# Interface mutations in an antibody Fv against sirohydrochlorin chelatase

The Fv covers a surface of *Leptothrix ochracea* sirohydrochlorin chelatase where helix meets loop. Leucine and valine side chains form a nonpolar patch there, accompanied by acidic residues and an arginine.

Target sequence: MHGILLFAHGARNPAWANPFHAIAAHMRRCAPAQPVTLAFLELMTPNLADAARELIDAGCQKITVVPLFLGAGGHILNDLPVLVNDLRALYPTIQIEATPAIGQTEAIIHALAETALTLVNTATQPQP

Starting Fv: VH: DVKLQESGGGSVKLGGSLKLSCVVSGFIVSQRDMSWVRQTPEKRLELVAVIKRDDGKKYYPDNVKGRFTISRDNAENTLYLQMSSLKSEDTALYYCARRWLSKSRLDYWGQGTSVTVSS VL: DIQLTQSPASLAVSLGQRATISCRASQSVYDDDLDSLHWYQHKPGQPPKLLIKYADFLQSGVPARFSGSGSGTDFTLNIHPVEEEDTATYYCQHSLELLYTFGGGTKLEIK

The two are predicted to dock like this:
Amino acid sequence: MHGILLFAHGARNPAWANPFHAIAAHMRRCAPAQPVTLAFLELMTPNLADAARELIDAGCQKITVVPLFLGAGGHILNDLPVLVNDLRALYPTIQIEATPAIGQTEAIIHALAETALTLVNTATQPQP
Amino acid sequence: DVKLQESGGGSVKLGGSLKLSCVVSGFIVSQRDMSWVRQTPEKRLELVAVIKRDDGKKYYPDNVKGRFTISRDNAENTLYLQMSSLKSEDTALYYCARRWLSKSRLDYWGQGTSVTVSS
Amino acid sequence: DIQLTQSPASLAVSLGQRATISCRASQSVYDDDLDSLHWYQHKPGQPPKLLIKYADFLQSGVPARFSGSGSGTDFTLNIHPVEEEDTATYYCQHSLELLYTFGGGTKLEIK
């Protein structure tokens, strides 16, 4: 069984996580047989290790970490491999890999560009 | 489990030298920023050295710069503090500590090793 | 350099009461939506232990009677209710700079 571990930064405001929860919920609807969990780097639960344990307890033998970052700002590019290596050390029999940050994909770049243009057009129109 | 264990403390005369070790387990020593922190007899905590993860750049506050050298050895999974030209104010309990990630808190500390500098 | 001033230097509190410890920074430790200020407990014969991260976030496994507050330059650690096991020295620490510093420490005793 192959688990998906969505990974986001976290923030002080709980509402900051709403779009990430929506992404996870959408994935579960589209692929109900695919275990999906969401974890946070800072300030929110679960953390990466706890989320990985949840997938392993559900029977996953392979875990892919998908970083839900737009860019690879500062320390995040360098810190994620450290966290993934910690997981591999903690669960040596589980195959654990990470993708590039999702915001680096062409599909996301194109979606963001198109949405930004749409929002500009909507924002310049009078509202009722 | 993450563990840090210091050793190499003891009594040394003014102007002497001493090398401290900190054996780590649960992670590879080069994968985290590592620090030496000392507790003085007055119970103050003072950073004395930092070594950055990966590139191994070393940083010292002014009061020990030129006298103390931090280093690490991945093969032994050990952090070191080479102290020289020791002064009475260097008398302290020396801890190694791990920084969780960049610009963040110290999540693990060792038990400490005692250094006494006497005349 | 950022200097951290703790007060009081020592504190004696009756069992079950509230202990309040202050930490003041010489300049703001706020950066990127977080106050880079942390609290540690150092009990005799044990390594220092992280209690509070980023001013007010409780570290996993730390009892809820510990809490932190403050922002910018002024921070507080509260312990309520105080228990016998809380006899220790408490330190604040900033992580805003690579050469980080600690407060002078506050020794807590239970009367």

All structures and outcomes here are computed predictions, and none comes from experiment. Residues are numbered sequentially along each chain rather than by an antibody scheme. Each round mutates the parent, meaning the best design so far, and is compared with it.

## 1. Heavy-chain L101E with light-chain D33Y and F57I

Heavy-chain L101 in CDR-H3 rests against target D79 and L83. Light-chain D33 in CDR-L1 grazes target R12, while light-chain F57 in CDR-L2 lies against target R12 and L43. Due to L101E, D33Y and F57I together, the predicted interaction is severely undermined, and the parent stays.

No reliable bound structure emerges. A carboxylate beside target D79 and L83 could bring repulsion and a desolvation cost, but the three mutations cannot be judged separately.

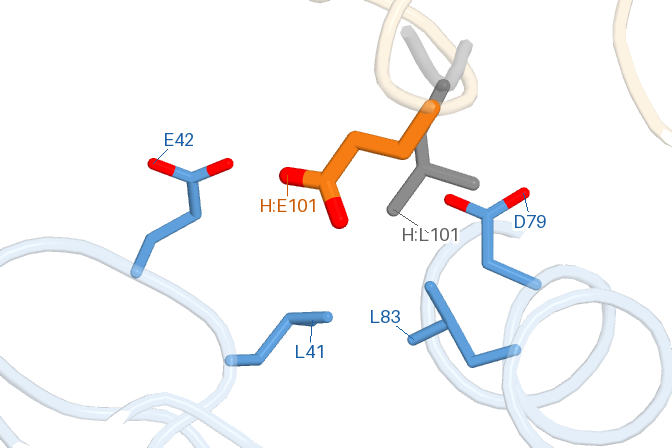
Heavy-chain L101E, with the old side chain in gray, the new one in orange, and target L41, E42, D79 and L83 in blue. The close-ups each come from a single predicted structure, whose polar contacts are dashed; the discussion ignores those that don't recur across predictions.

## 2. Heavy-chain R105D

Heavy-chain R105 in CDR-H3 forms a salt bridge with target E42. R105D is predicted to disfavor complex formation and is dropped. The variant's placement is uncertain, but reversing the charge presumably turns an attraction into a repulsion.

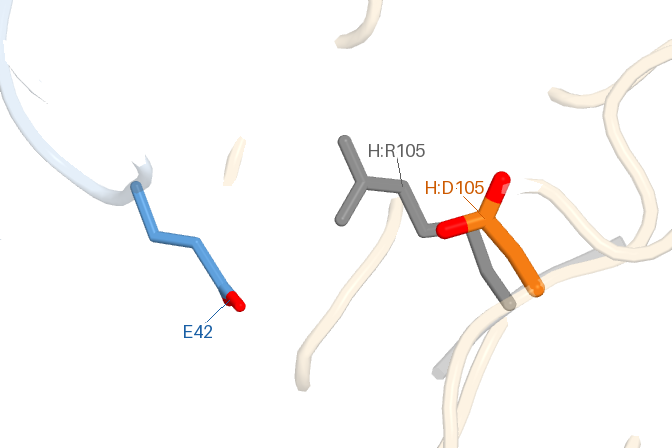
Heavy-chain R105D with target E42.

## 3. Heavy-chain Q31F, R53Y and S102R

Heavy-chain Q31 in CDR-H1 brushes target V82 and N85. R53 in CDR-H2 pairs with target D79, contacts target N78 and V82, and hydrogen-bonds to the N78 backbone. S102 in CDR-H3 touches and hydrogen-bonds to target H75. The predicted affinity of the Q31F/R53Y/S102R variant, set against the parent, comes out behind, so none is kept.

The new contacts cannot be assigned. Losing the salt bridge to target D79 is a plausible cost, although this round does not isolate it.

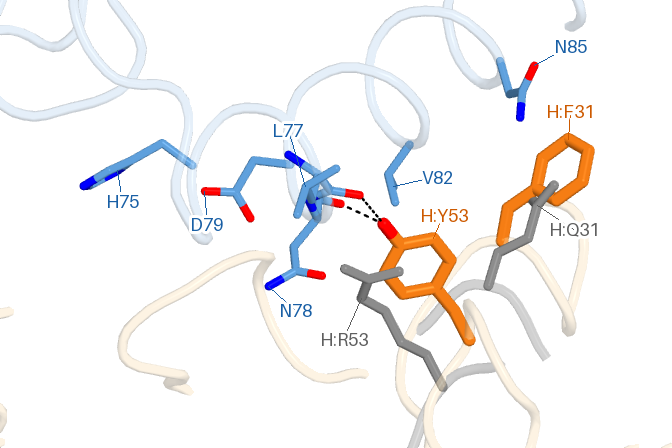
Heavy-chain R53Y and Q31F with target H75, L77, N78, D79, V82 and N85.

## 4. Heavy-chain R99E

Heavy-chain R99 in CDR-H3 has no persistent contact with the target. Due to R99E, the modelled interaction is reinforced, and this variant becomes the parent.

E99 makes no lasting contact either, but the interface shifts. Heavy-chain L101 gains target V82, and light-chain F57 gains target M44. Heavy-chain R53 and S102 lose their packing against target V82 and H75, respectively. The benefit may be indirect, through the conformation of a loop rich in basic residues.

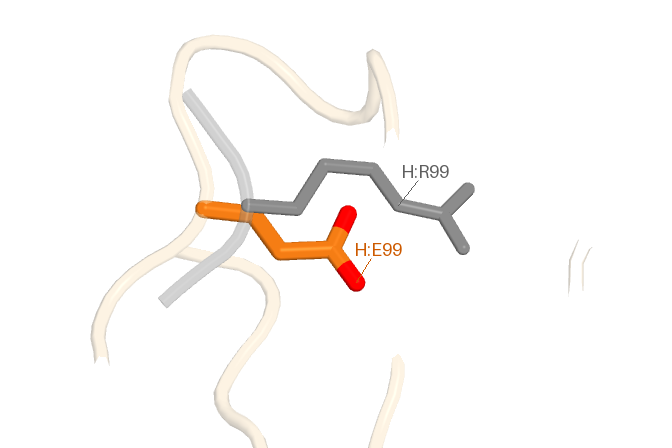
Heavy-chain R99E, with no target residue near enough to be drawn.

## 5. Heavy-chain L101Y

Heavy-chain L101 now lies against target D79, V82 and L83. L101Y is expected to leave complex formation essentially unaffected, and the parent is retained.

Tyrosine keeps those contacts and adds a hydrogen bond to target D86. Heavy-chain S102 gains hydrogen bonds to target H75 and D79, and heavy-chain R53 replaces heavy-chain R32 against target V82. However, R53 loses its salt bridge to target D79 and its packing with target N78, so gains and losses may cancel.

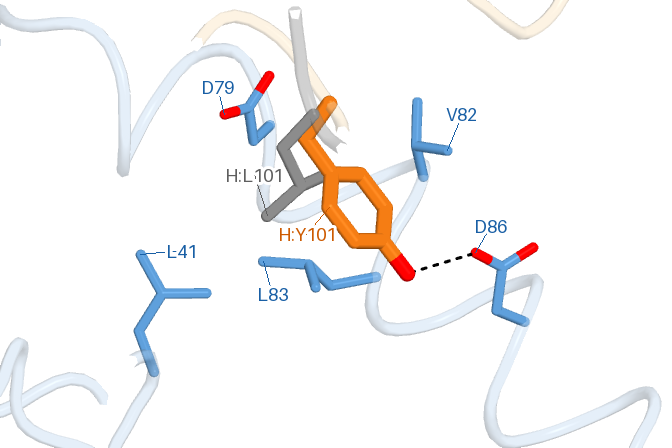
Heavy-chain L101Y with target L41, D79, V82, L83 and D86.

## 6. Heavy-chain R32W

Heavy-chain R32 in CDR-H1 contacts target V82 and forms a salt bridge with target D86. The computed affinity of the R32W variant comes out about even with that of the parent, which stays.

Tryptophan lies against both target residues, and heavy-chain R98 takes over the salt bridge. Heavy-chain R53 meanwhile loses its hold on target N78, possibly offsetting any gain.

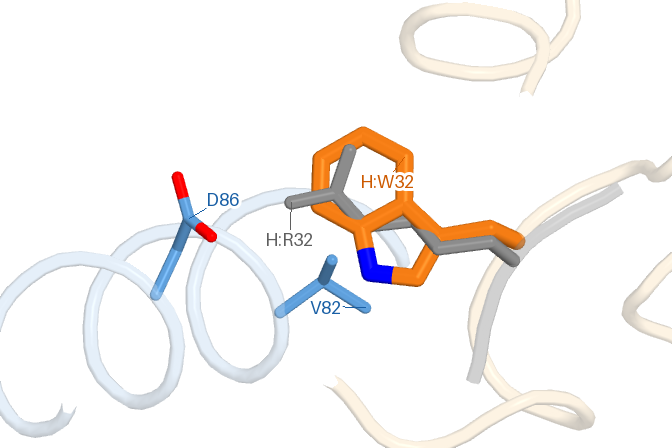
Heavy-chain R32W with target V82 and D86.

## 7. Heavy-chain L101V

Heavy-chain L101 spans target D79, V82 and L83. Due to L101V, the predicted interaction is undermined, and leucine remains. The complex is not modelled with confidence, but the shorter, β-branched valine may fail to reach across the nonpolar patch.

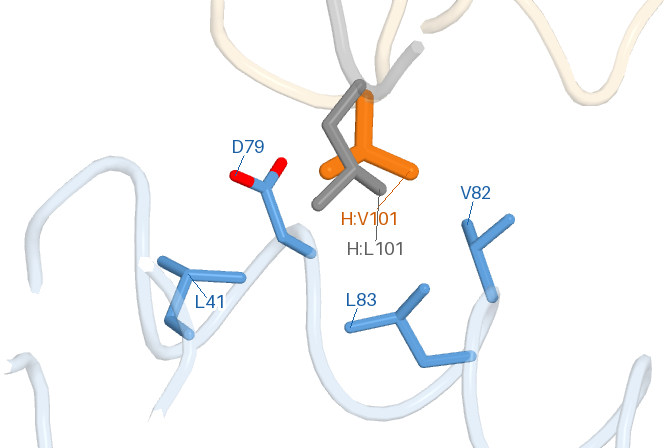
Heavy-chain L101V with target L41, D79, V82 and L83.

## 8. Heavy-chain R105G

Heavy-chain R105 still pairs with target E42. R105G is predicted to strongly disfavor complex formation and is discarded. No dependable binding geometry is available. Glycine cannot form the salt bridge and may also make CDR-H3 more flexible, raising the cost of ordering it.

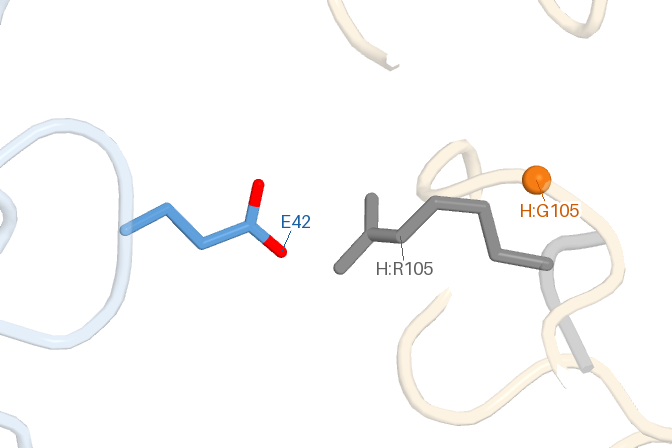
Heavy-chain R105G with target E42.

## 9. Heavy-chain R32N

Heavy-chain R32 sits against target V82 and pairs with target D86. The predicted affinity of the R32N variant, set against the parent, comes out ahead, and the mutation is carried forward.

Asparagine only skims target V82. Heavy-chain R98 now forms the salt bridge with target D86, and the heavy-chain G26 backbone hydrogen-bonds to target N85. Heavy-chain D107 also approaches target D86, a potentially repulsive pairing. Since R32W recruits R98 without a net gain, the advantage may lie in a smaller side chain letting the neighboring backbone settle closer.

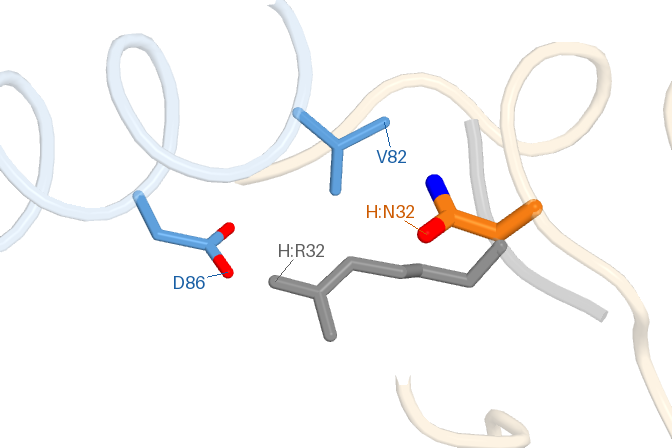
Heavy-chain R32N with target V82 and D86.

## 10. Heavy-chain K58T

Heavy-chain K58 in CDR-H2 does not consistently touch the target. K58T likely leaves complex formation about unaffected, according to the prediction, and is not adopted. Threonine also stays clear, suggesting that this position contributes little.

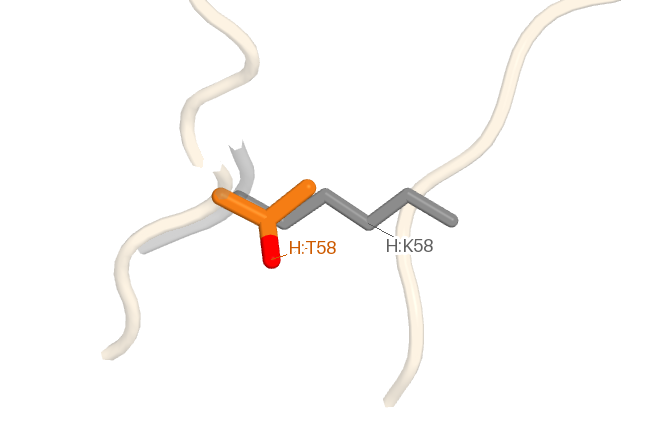
Heavy-chain K58T, with no target residue close enough to appear.

## 11. Heavy-chain L101F

Heavy-chain L101 contacts target D79, V82 and L83. Due to L101F, the computed interaction is greatly undermined, and the parent stands.

The variant has no well-defined bound position. A rigid ring may fit poorly unless compensated by a hydrogen bond like tyrosine's in round 5. That round used a parent still carrying heavy-chain R32, however, so the comparison is imperfect.

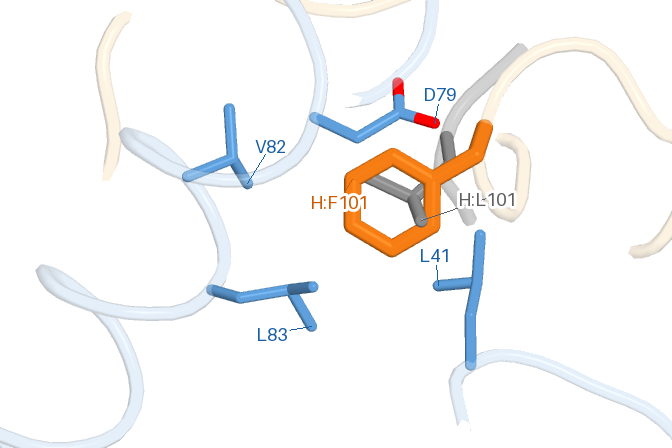
Heavy-chain L101F with target L41, D79, V82 and L83.

## 12. Light-chain D33W

Light-chain D33 makes glancing contact with target R12. The modelled affinity of the D33W variant comes out behind the parent's, so aspartate stays.

Tryptophan likewise only grazes R12, while heavy-chain N32 gains packing against target V82. These contacts do not explain the decline, though a longer-range attraction to the arginine may be lost.

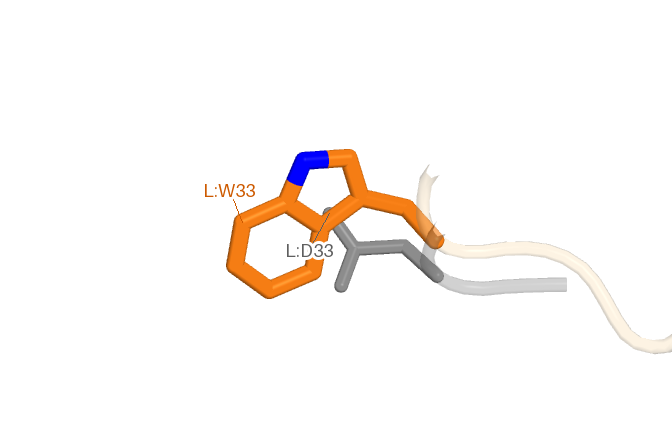
Light-chain D33W, with no target residue within drawing distance.

## 13. Heavy-chain K103L

Heavy-chain K103 in CDR-H3 has no stable partner on the target. Due to K103L, the predicted interaction is undermined, and lysine is kept. Leucine lightly touches target E42, suggesting that a positive charge suits this acidic neighborhood better than a nonpolar group does.

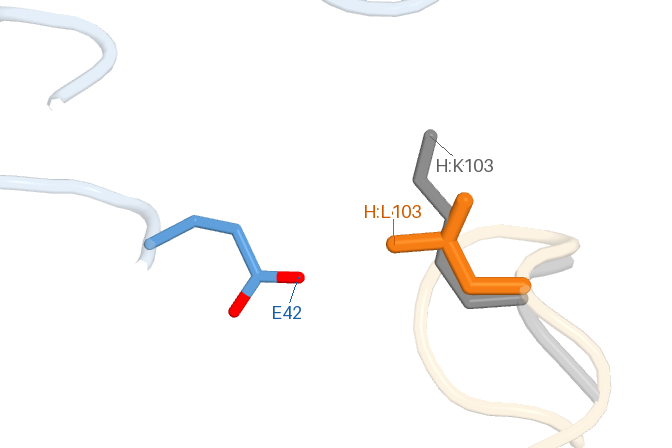
Heavy-chain K103L with target E42.

## 14. Heavy-chain W100F with light-chain S36K and Q59E

Heavy-chain W100 in CDR-H3 lies against target L41 and E42. Light-chain S36 in CDR-L1 and Q59 in CDR-L2 make no sustained target contact. Together, W100F, S36K and Q59E are predicted to favor complex formation, and all three enter the parent.

F100 contacts target L41 and L83, while neither new light-chain residue engages the target steadily. The smaller, wholly nonpolar ring may suit these leucines better, but the added charges could act indirectly, so no single mutation can be credited.

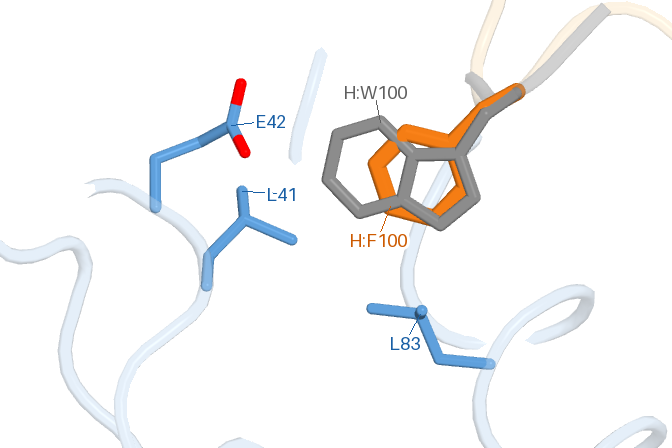
Heavy-chain W100F with target L41, E42 and L83.

## 15. Heavy-chain R105Y

Heavy-chain R105 retains its salt bridge to target E42. The expected affinity of the R105Y variant, set against the parent, comes out behind, and arginine stays.

Tyrosine finds no regular partner, and heavy-chain K103 pairs with target E42 instead. Heavy-chain F100 and L101 lose target L41, and heavy-chain G26 loses its hydrogen bond to target N85. R105 therefore appears to help position the heavy chain as well as supply charge.

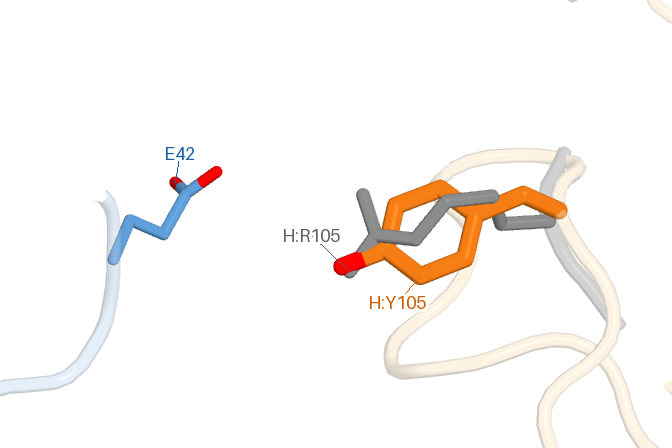
Heavy-chain R105Y with target E42.

## 16. Heavy-chain F27R

Heavy-chain F27 in CDR-H1 brushes target N85 and D86. Due to F27R, the modelled interaction is undermined, and the parent is unchanged.

Arginine lies against target D86 and A89, forming a salt bridge with D86 and a hydrogen bond to its backbone. Heavy-chain Q31 gains target V82, and heavy-chain D107 moves away from target D86. Yet heavy-chain G26 loses target N85, and heavy-chain L101 loses target L41. These losses, or a structural role for phenylalanine within CDR-H1, may outweigh the new contacts.

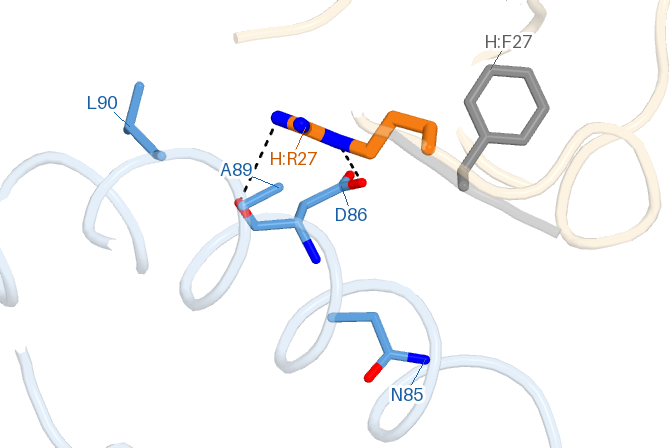
Heavy-chain F27R with target N85, D86, A89 and L90.

## Final design and target preferences

The best design comes from round 14 and carries heavy-chain R32N, R99E and W100F with light-chain S36K and Q59E. Its predicted binding is far better than that of the starting Fv, and its interface is modelled with moderate confidence.

Final Fv: VH: DVKLQESGGGSVKLGGSLKLSCVVSGFIVSQNDMSWVRQTPEKRLELVAVIKRDDGKKYYPDNVKGRFTISRDNAENTLYLQMSSLKSEDTALYYCAREFLSKSRLDYWGQGTSVTVSS VL: DIQLTQSPASLAVSLGQRATISCRASQSVYDDDLDKLHWYQHKPGQPPKLLIKYADFLESGVPARFSGSGSGTDFTLNIHPVEEEDTATYYCQHSLELLYTFGGGTKLEIK

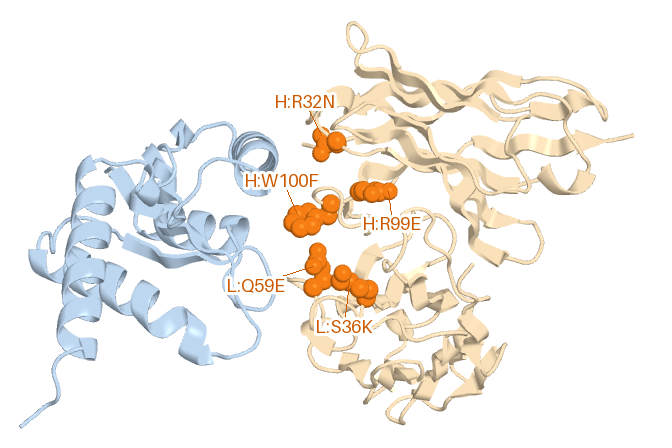
The final complex, with the target in pale blue, the Fv in pale orange and the side chains that differ from the start as orange spheres.

The predictions favor a closely fitted nonpolar center, with heavy-chain F100 and L101 covering target L41, V82 and L83. Shape seems to matter at heavy-chain 101, where leucine and tyrosine fare similarly but valine and phenylalanine fall behind. Light-chain L34, Y54 and F57 extend the packing over target L43 and M44, and Y54 hydrogen-bonds to target E42.

Around this center, the favored design has complementary charges. Heavy-chain R105, R53 and R98 pair with target E42, D79 and D86, respectively, and light-chain D56 pairs with target R12. R105 has the clearest support, since every replacement tried lowers predicted binding. The predictions also prefer compact asparagine at heavy-chain 32 and glutamate over arginine at heavy-chain 99, both apparently acting through other residues.

They argue against removing the charge at heavy-chain 103 or 105, placing tryptophan at light-chain 33, or putting arginine at heavy-chain 27, where a new salt bridge comes at the expense of established contacts.